Interviewer: The target is a LexA repressor DNA-binding domain-containing protein.

Target sequence: MCRAEHLTDIQERVLRCIRQAIVDGGEAPTVREIEVEVGLRSQSSVYCQLVELETKRAIVRTPGRARGIRLA

Starting binder: NNYYEMNVKAKLGEDSVKVLIEIEDENGKKKTAEIIIPLSEKEELQEDSEARVKYFREAEKQMGVELSEEMIKMFADAFAEAVDEEIEENEQ

Backbone model:
Amino acid sequence: MCRAEHLTDIQERVLRCIRQAIVDGGEAPTVREIEVEVGLRSQSSVYCQLVELETKRAIVRTPGRARGIRLA
Amino acid sequence: NNYYEMNVKAKLGEDSVKVLIEIEDENGKKKTAEIIIPLSEKEELQEDSEARVKYFREAEKQMGVELSEEMIKMFADAFAEAVDEEIEENEQ
Repeated sequence: MCRAEHLTDIQERVLRCIRQAIVDGGEAPTVREIEVEVGLRSQSSVYCQLVELETKRAIVRTPGRARGIRLA
Repeated sequence: NNYYEMNVKAKLGEDSVKVLIEIEDENGKKKTAEIIIPLSEKEELQEDSEARVKYFREAEKQMGVELSEEMIKMFADAFAEAVDEEIEENEQ
């Protein structure tokens, strides 16, 4: 519960996007879906945020899979 | 410190996926690569990080850029995930 480290505003938006997709559709969003929903300018920008979120233990990822993101 | 923004688009064909990669440096200069991956290699791409890196190093060579090892790994994973997404969208 108190495991959330300080998240930047964009990291909070990305995390909210992930949570909402799982709640609404039962599956994690793809990076492309995150990019569109959050309004990031590139797929690499999304990946940078995902690396940070994983480092902060907000998510876990299975690389190589389009819907490999899970909430920690 | 070379900063690049990368975008990847994958398009499923009959027996392969064509992947278009575009990078843009901080000055707005763009470089592109095109990689064709046989569908028979889909599972290796999903499961083997070295396979993902091998394909992405071909893209790096086409674009004539020099990326850090960390950036290569991140972009190779992004590349593989775009391929998986395109295949998934066409499976319905």

Designer: Every structure and binding effect here is computed, not measured.

Interviewer: Up, down, or flat: predicted binding after the binder mutations M6Y, D77W, E81A and E88T?

Designer: Down, by a lot. In the starting binder, M6 on strand 1 makes backbone hydrogen bonds with target S44. On helix 3, D77 grazes target P63, E81 hydrogen-bonds to target Y47 and the G64 backbone, and E88 pairs with target R67. The variant cannot be placed reliably, and no single mutation can be blamed. The start remains the parent, the design we build on.

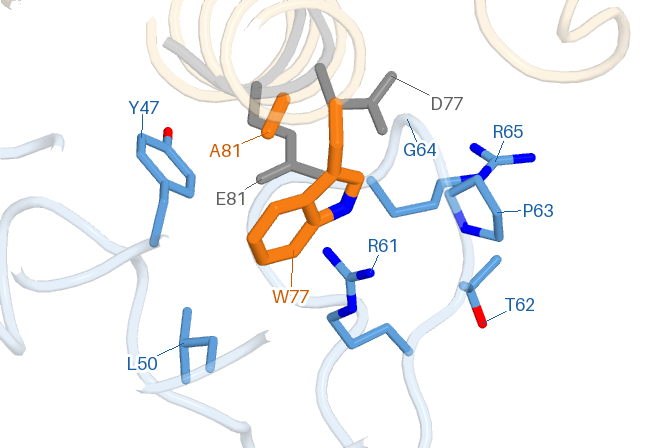
E81A and D77W near target Y47 and R61 to R65, with old side chains gray, new ones orange and target residues blue. Throughout, dashed lines are the polar contacts of just the one model drawn; the text counts only contacts that most of the models share.

Interviewer: V8I would impair recognition of the target. True?

Designer: Not true; recognition is predicted to improve. Valine and isoleucine at this strand 1 position make the same backbone hydrogen bond to target Q43, so the contacts don't explain the gain. The extra carbon may help the strand pack. V8I joins the parent.

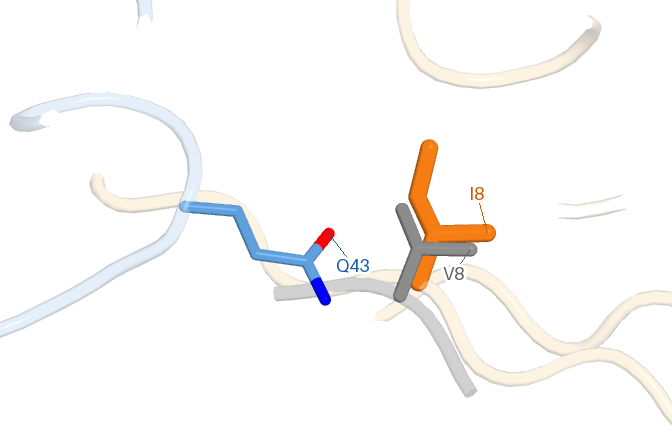
V8I beside target Q43.

Interviewer: Would you expect A82M to help this binder engage the target?

Designer: No, it should hinder engagement, so the parent stays. The alanine on helix 3 has no lasting target contact, while methionine reaches target V31 and Q43. Added contact is not automatically a gain, and it leaves this loss unexplained.

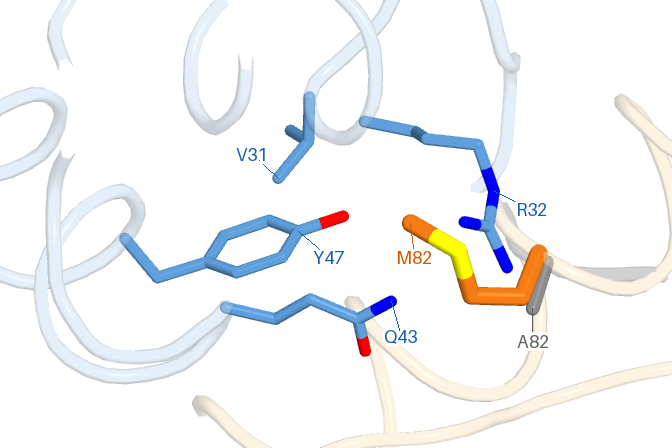
A82M with target V31, R32, Q43 and Y47.

Interviewer: Is the A10P variant predicted to bind more strongly?

Designer: No, it is predicted to bind far more weakly. Neither residue holds a target contact, but binder D84 loses its packing against target R65. Proline lacks a backbone NH and restricts the chain, so it may distort strand 1, where it sits. A10 stays.

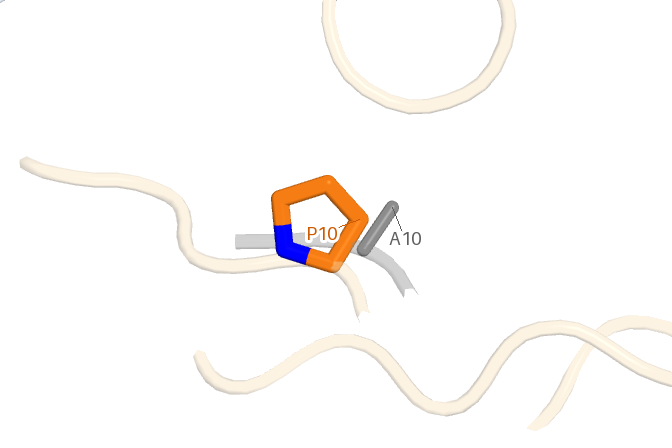
A10P, with no target residue close enough to draw.

Interviewer: Up, down, or flat: binding after A10P, E81D and A82M together?

Designer: Down in the prediction, though less than with A10P alone. P10 brushes target R32, and M82 again meets target V31 and Q43. The shorter D81 keeps the hydrogen bonds to target Y47 and G64 and adds one to the R65 backbone. Binder Q46 gains bonds to that same loop, while R52 lets go of target P63 and E88 of target R67. The parent is unchanged.

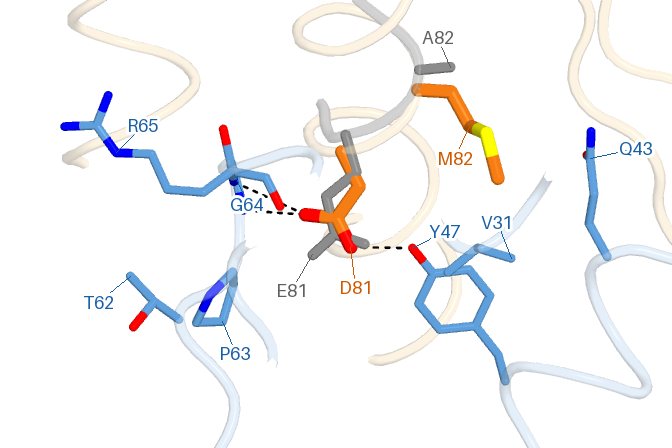
E81D and A82M among target V31, Q43, Y47, G64 and R65.

Interviewer: E81F would impair recognition. True?

Designer: True, predicted recognition falls sharply, with no dependable bound arrangement. Phenylalanine cannot replace the glutamate's hydrogen bonds to target Y47 and G64, and its ring may fit poorly there. As a lone mutation, it is direct evidence that binder position 81 matters. We discard it.

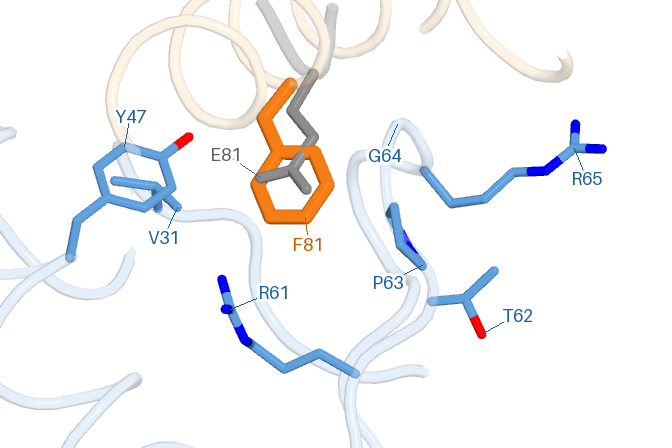
E81F near target Y47 and R61 to R65.

Interviewer: Would you expect E5T, E81T, E85N and E88W to help?

Designer: No, they should greatly hinder engagement. In the parent, E5 on strand 1 forms a salt bridge with target R41. On helix 3, E85 pairs with target R32, E88 with target R67, and E81 bonds to target Y47. The variant finds no convincing placement, plausibly because an arginine-rich surface needs some of these acids. None of the mutations is kept.

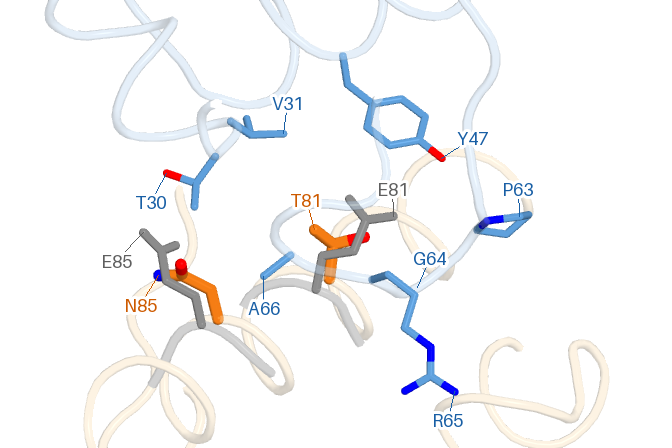
E81T and E85N near target T30, Y47, G64 and A66.

Interviewer: Is the variant with M6T, Q46S and D84T predicted to bind more strongly?

Designer: No, predicted binding is much weaker, and the parent stands. M6 pairs its backbone with those of target Q43 and S44. Q46, on helix 1, skims the target's P63 to R65 loop, and D84, on helix 3, rests against target R65 and bonds to the A66 backbone. The new complex is too uncertain to show which change hurts.

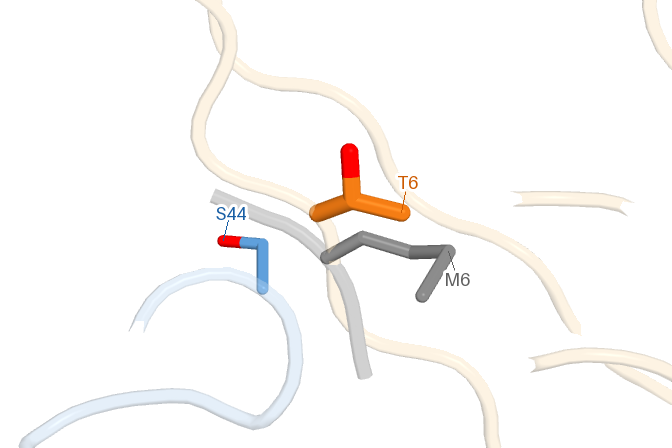
M6T beside target S44.

Interviewer: Up, down, or flat after N7H, D77W and D84E?

Designer: Predicted binding is far down. In the parent, N7 on strand 1 hydrogen-bonds to the backbone of target Q43, D77 lies against target P63, and D84 holds target A66. D84E keeps the charge but lengthens the reach, and the other mutations add rings. Poor fit is possible, but there is no trustworthy pose to inspect. All are dropped.

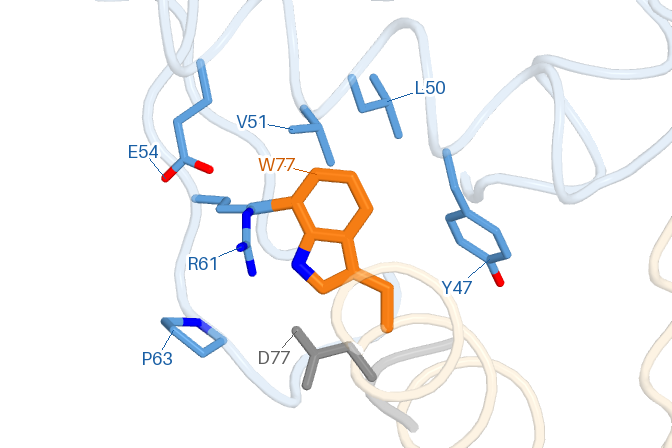
D77W near target Y47, V51, R61 and P63.

Interviewer: E5D would impair recognition. True?

Designer: Not true; predicted recognition stays about steady. Aspartate preserves the salt bridge to target R41 and the hydrogen bond and packing with S42, suggesting that either acid's length suits this spot. With no clear gain, the parent keeps E5.

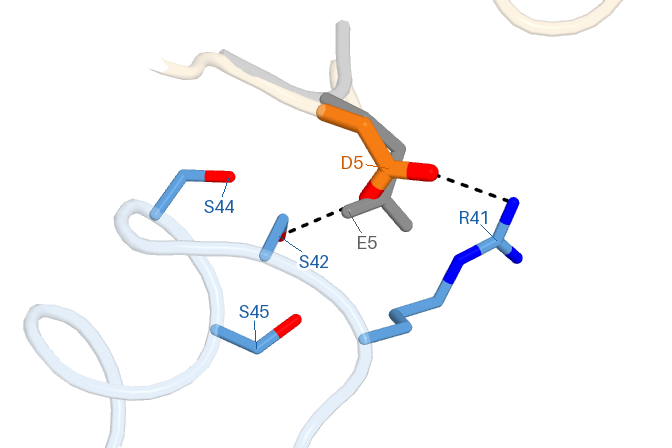
E5D with target R41, S42, S44 and S45.

Interviewer: Would you expect E5D to help alongside A78S and E88P?

Designer: No, that set should hinder engagement badly. D5 keeps its contacts, and S78 on helix 3 touches target Y47 as alanine does. P88 gives up the salt bridge to target R67, and binder E85 stops packing against target R32. Since E5D alone is neutral, suspicion falls on a helix-disrupting proline or a polar serine at a packing site. We keep the parent.

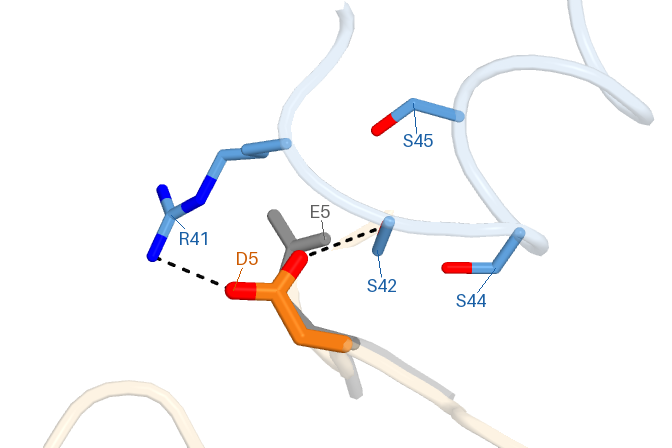
E5D in this combination, near target R41, S42, S44 and S45.

Interviewer: Is the variant with E81D, A82M and E91L predicted to bind more strongly?

Designer: Yes, its modelled binding is stronger, and it becomes the parent. D81 hydrogen-bonds to target Y47 and the G64 and R65 backbone, and M82 nestles against target V31 and Q43. Binder Q46 gains a bond to target G64 and M74 reaches target V51, although binder R52 and E88 lose their partners.

Position 91, in a binder loop, has no stable target contact either way. The earlier losing round with E81D and A82M carries A10P and lacks E91L, so either difference could matter. Remember that A82M alone loses: its value seems to depend on its company.

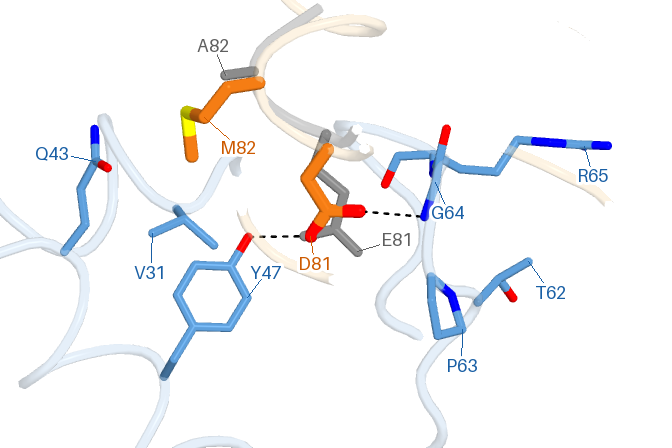
E81D and A82M beside target V31, Q43, Y47, G64 and R65.

Interviewer: Up, down, or flat: binding after N7A, F75Q and D81W?

Designer: Steeply down, as computed. A7 loses target S42 and Q43, and Q75 on helix 3 loses target S44. W81 trades the aspartate's hydrogen bonds for packing against target Y47, L50, V51, R61 and I69. The binder shifts, and M6 loses its backbone pairing. The new hydrophobic contact apparently cannot repay those losses, so nothing carries forward.

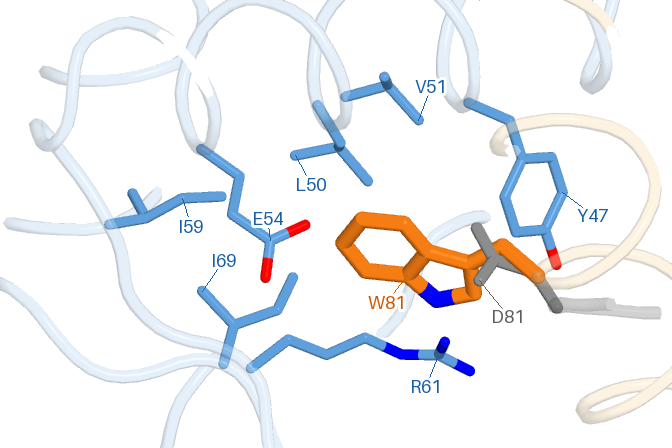
D81W near target Y47, L50, V51, R61 and I69, with the old binder overlaid on the new pose.

Interviewer: M74F would impair recognition. True?

Designer: True, and the predicted loss is large. Phenylalanine on helix 3 touches the same target residues as methionine: Y47, C48 and V51. But binder E5, M6 and F75 each lose a contact along target S42 to S44. In this parent, the rigid ring may nudge the neighboring interface out of place. M74 stays.

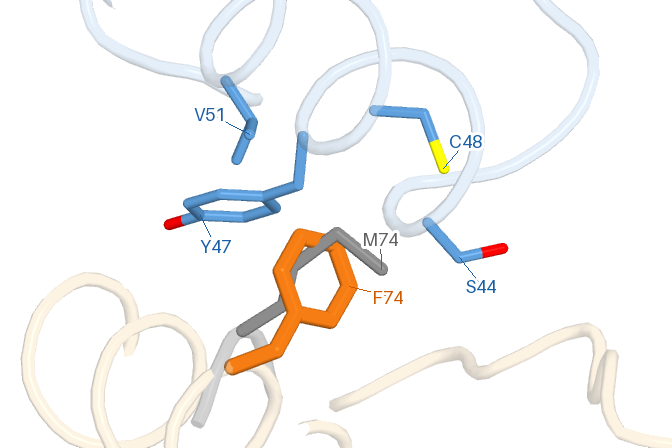
M74F with target S44, Y47, C48 and V51.

Interviewer: Would you expect M6Q, D77Y, A78F and M82L to help?

Designer: No, engagement should suffer greatly. Y77 exchanges a salt bridge with target R61 for other contacts with R61 and E54, and F78 extends beyond target Y47 to L50, V51 and R61. Meanwhile L82 loses target V31, Q6 loses the backbone pairing, and binder E5 and N7 lose hydrogen bonds. The rings may pull the binder away from its strand contacts. The parent holds.

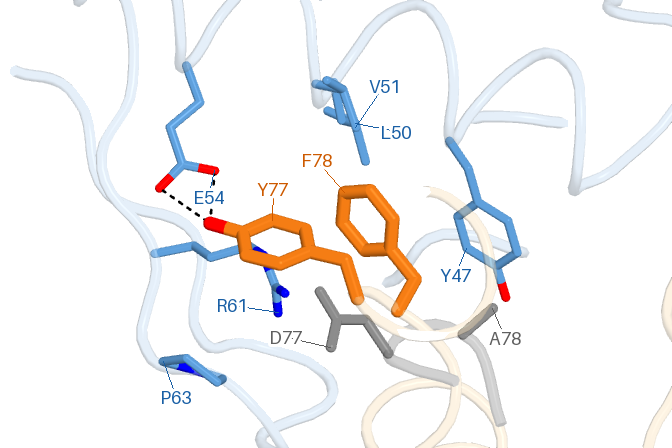
D77Y and A78F near target Y47, L50, V51, E54 and R61.

Interviewer: Is the variant with I37V, M71Q, M74F and A78L predicted to bind more strongly?

Designer: Yes, stronger binding is predicted, and all four carry forward. Where A78 touches only target Y47, leucine also reaches V31, Q43 and S44. F74 adds target S44 to methionine's contacts, and binder R52 regains target P63, though Q46 leaves target G64 and M6 loses its bond to target Q43.

Positions 37, on strand 3, and 71, on helix 3, make no persistent target contact before or after. Since M74F alone loses heavily, L78, a turn away, may help seat the ring, but no variant isolates that effect.

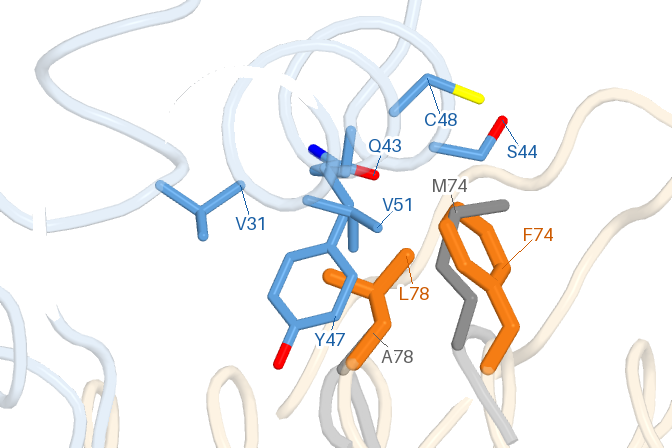
M74F and A78L against target V31, Q43, S44, Y47, C48 and V51.

Interviewer: Which design is best overall?

Designer: That one, with V8I, I37V, M71Q, M74F, A78L, E81D, A82M and E91L. It is predicted to bind far better than the start, with a confidently modelled interface.

Its sequence is: NNYYEMNIKAKLGEDSVKVLIEIEDENGKKKTAEIIVPLSEKEELQEDSEARVKYFREAEKQMGVELSEEQIKFFADLFADMVDEEIEENLQ

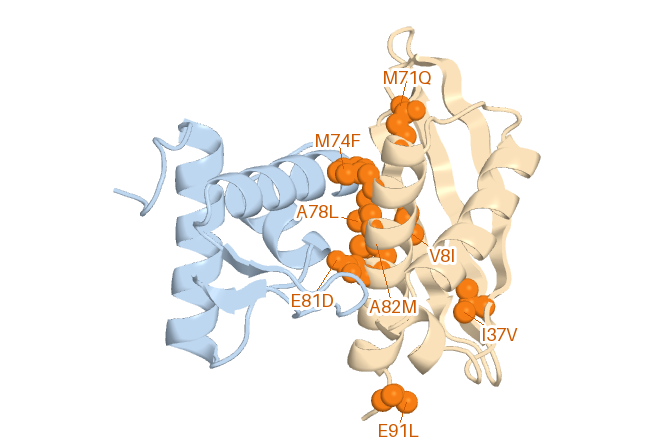
The whole final complex, with the target pale blue, the binder pale orange and side chains that differ from the start as orange spheres.

Interviewer: What does this target want from a binder?

Designer: The predictions favor a strand and a helix working together. On strand 1, M6, N7 and I8 hydrogen-bond to target Q43 and S44, largely through backbone atoms. Isoleucine is preferred to valine at 8, and either acid serves at 5.

On helix 3, they favor hydrophobic F74, L78 and M82 as a set, covering target V31, Q43, S44, Y47, C48 and V51. Beside these belong acids: D81 for target Y47 and the G64 and R65 backbone, D84 for the target A66 backbone, E85 for target T30 and R32, and E89 for target R67.

They disfavor an aromatic at binder position 81, proline in strand 1, and combinations that strip the acids or gain bulky contacts at the strand's expense. Judge the hydrophobic positions together, because M74F and A82M each lower predicted binding alone, yet both belong to the best design.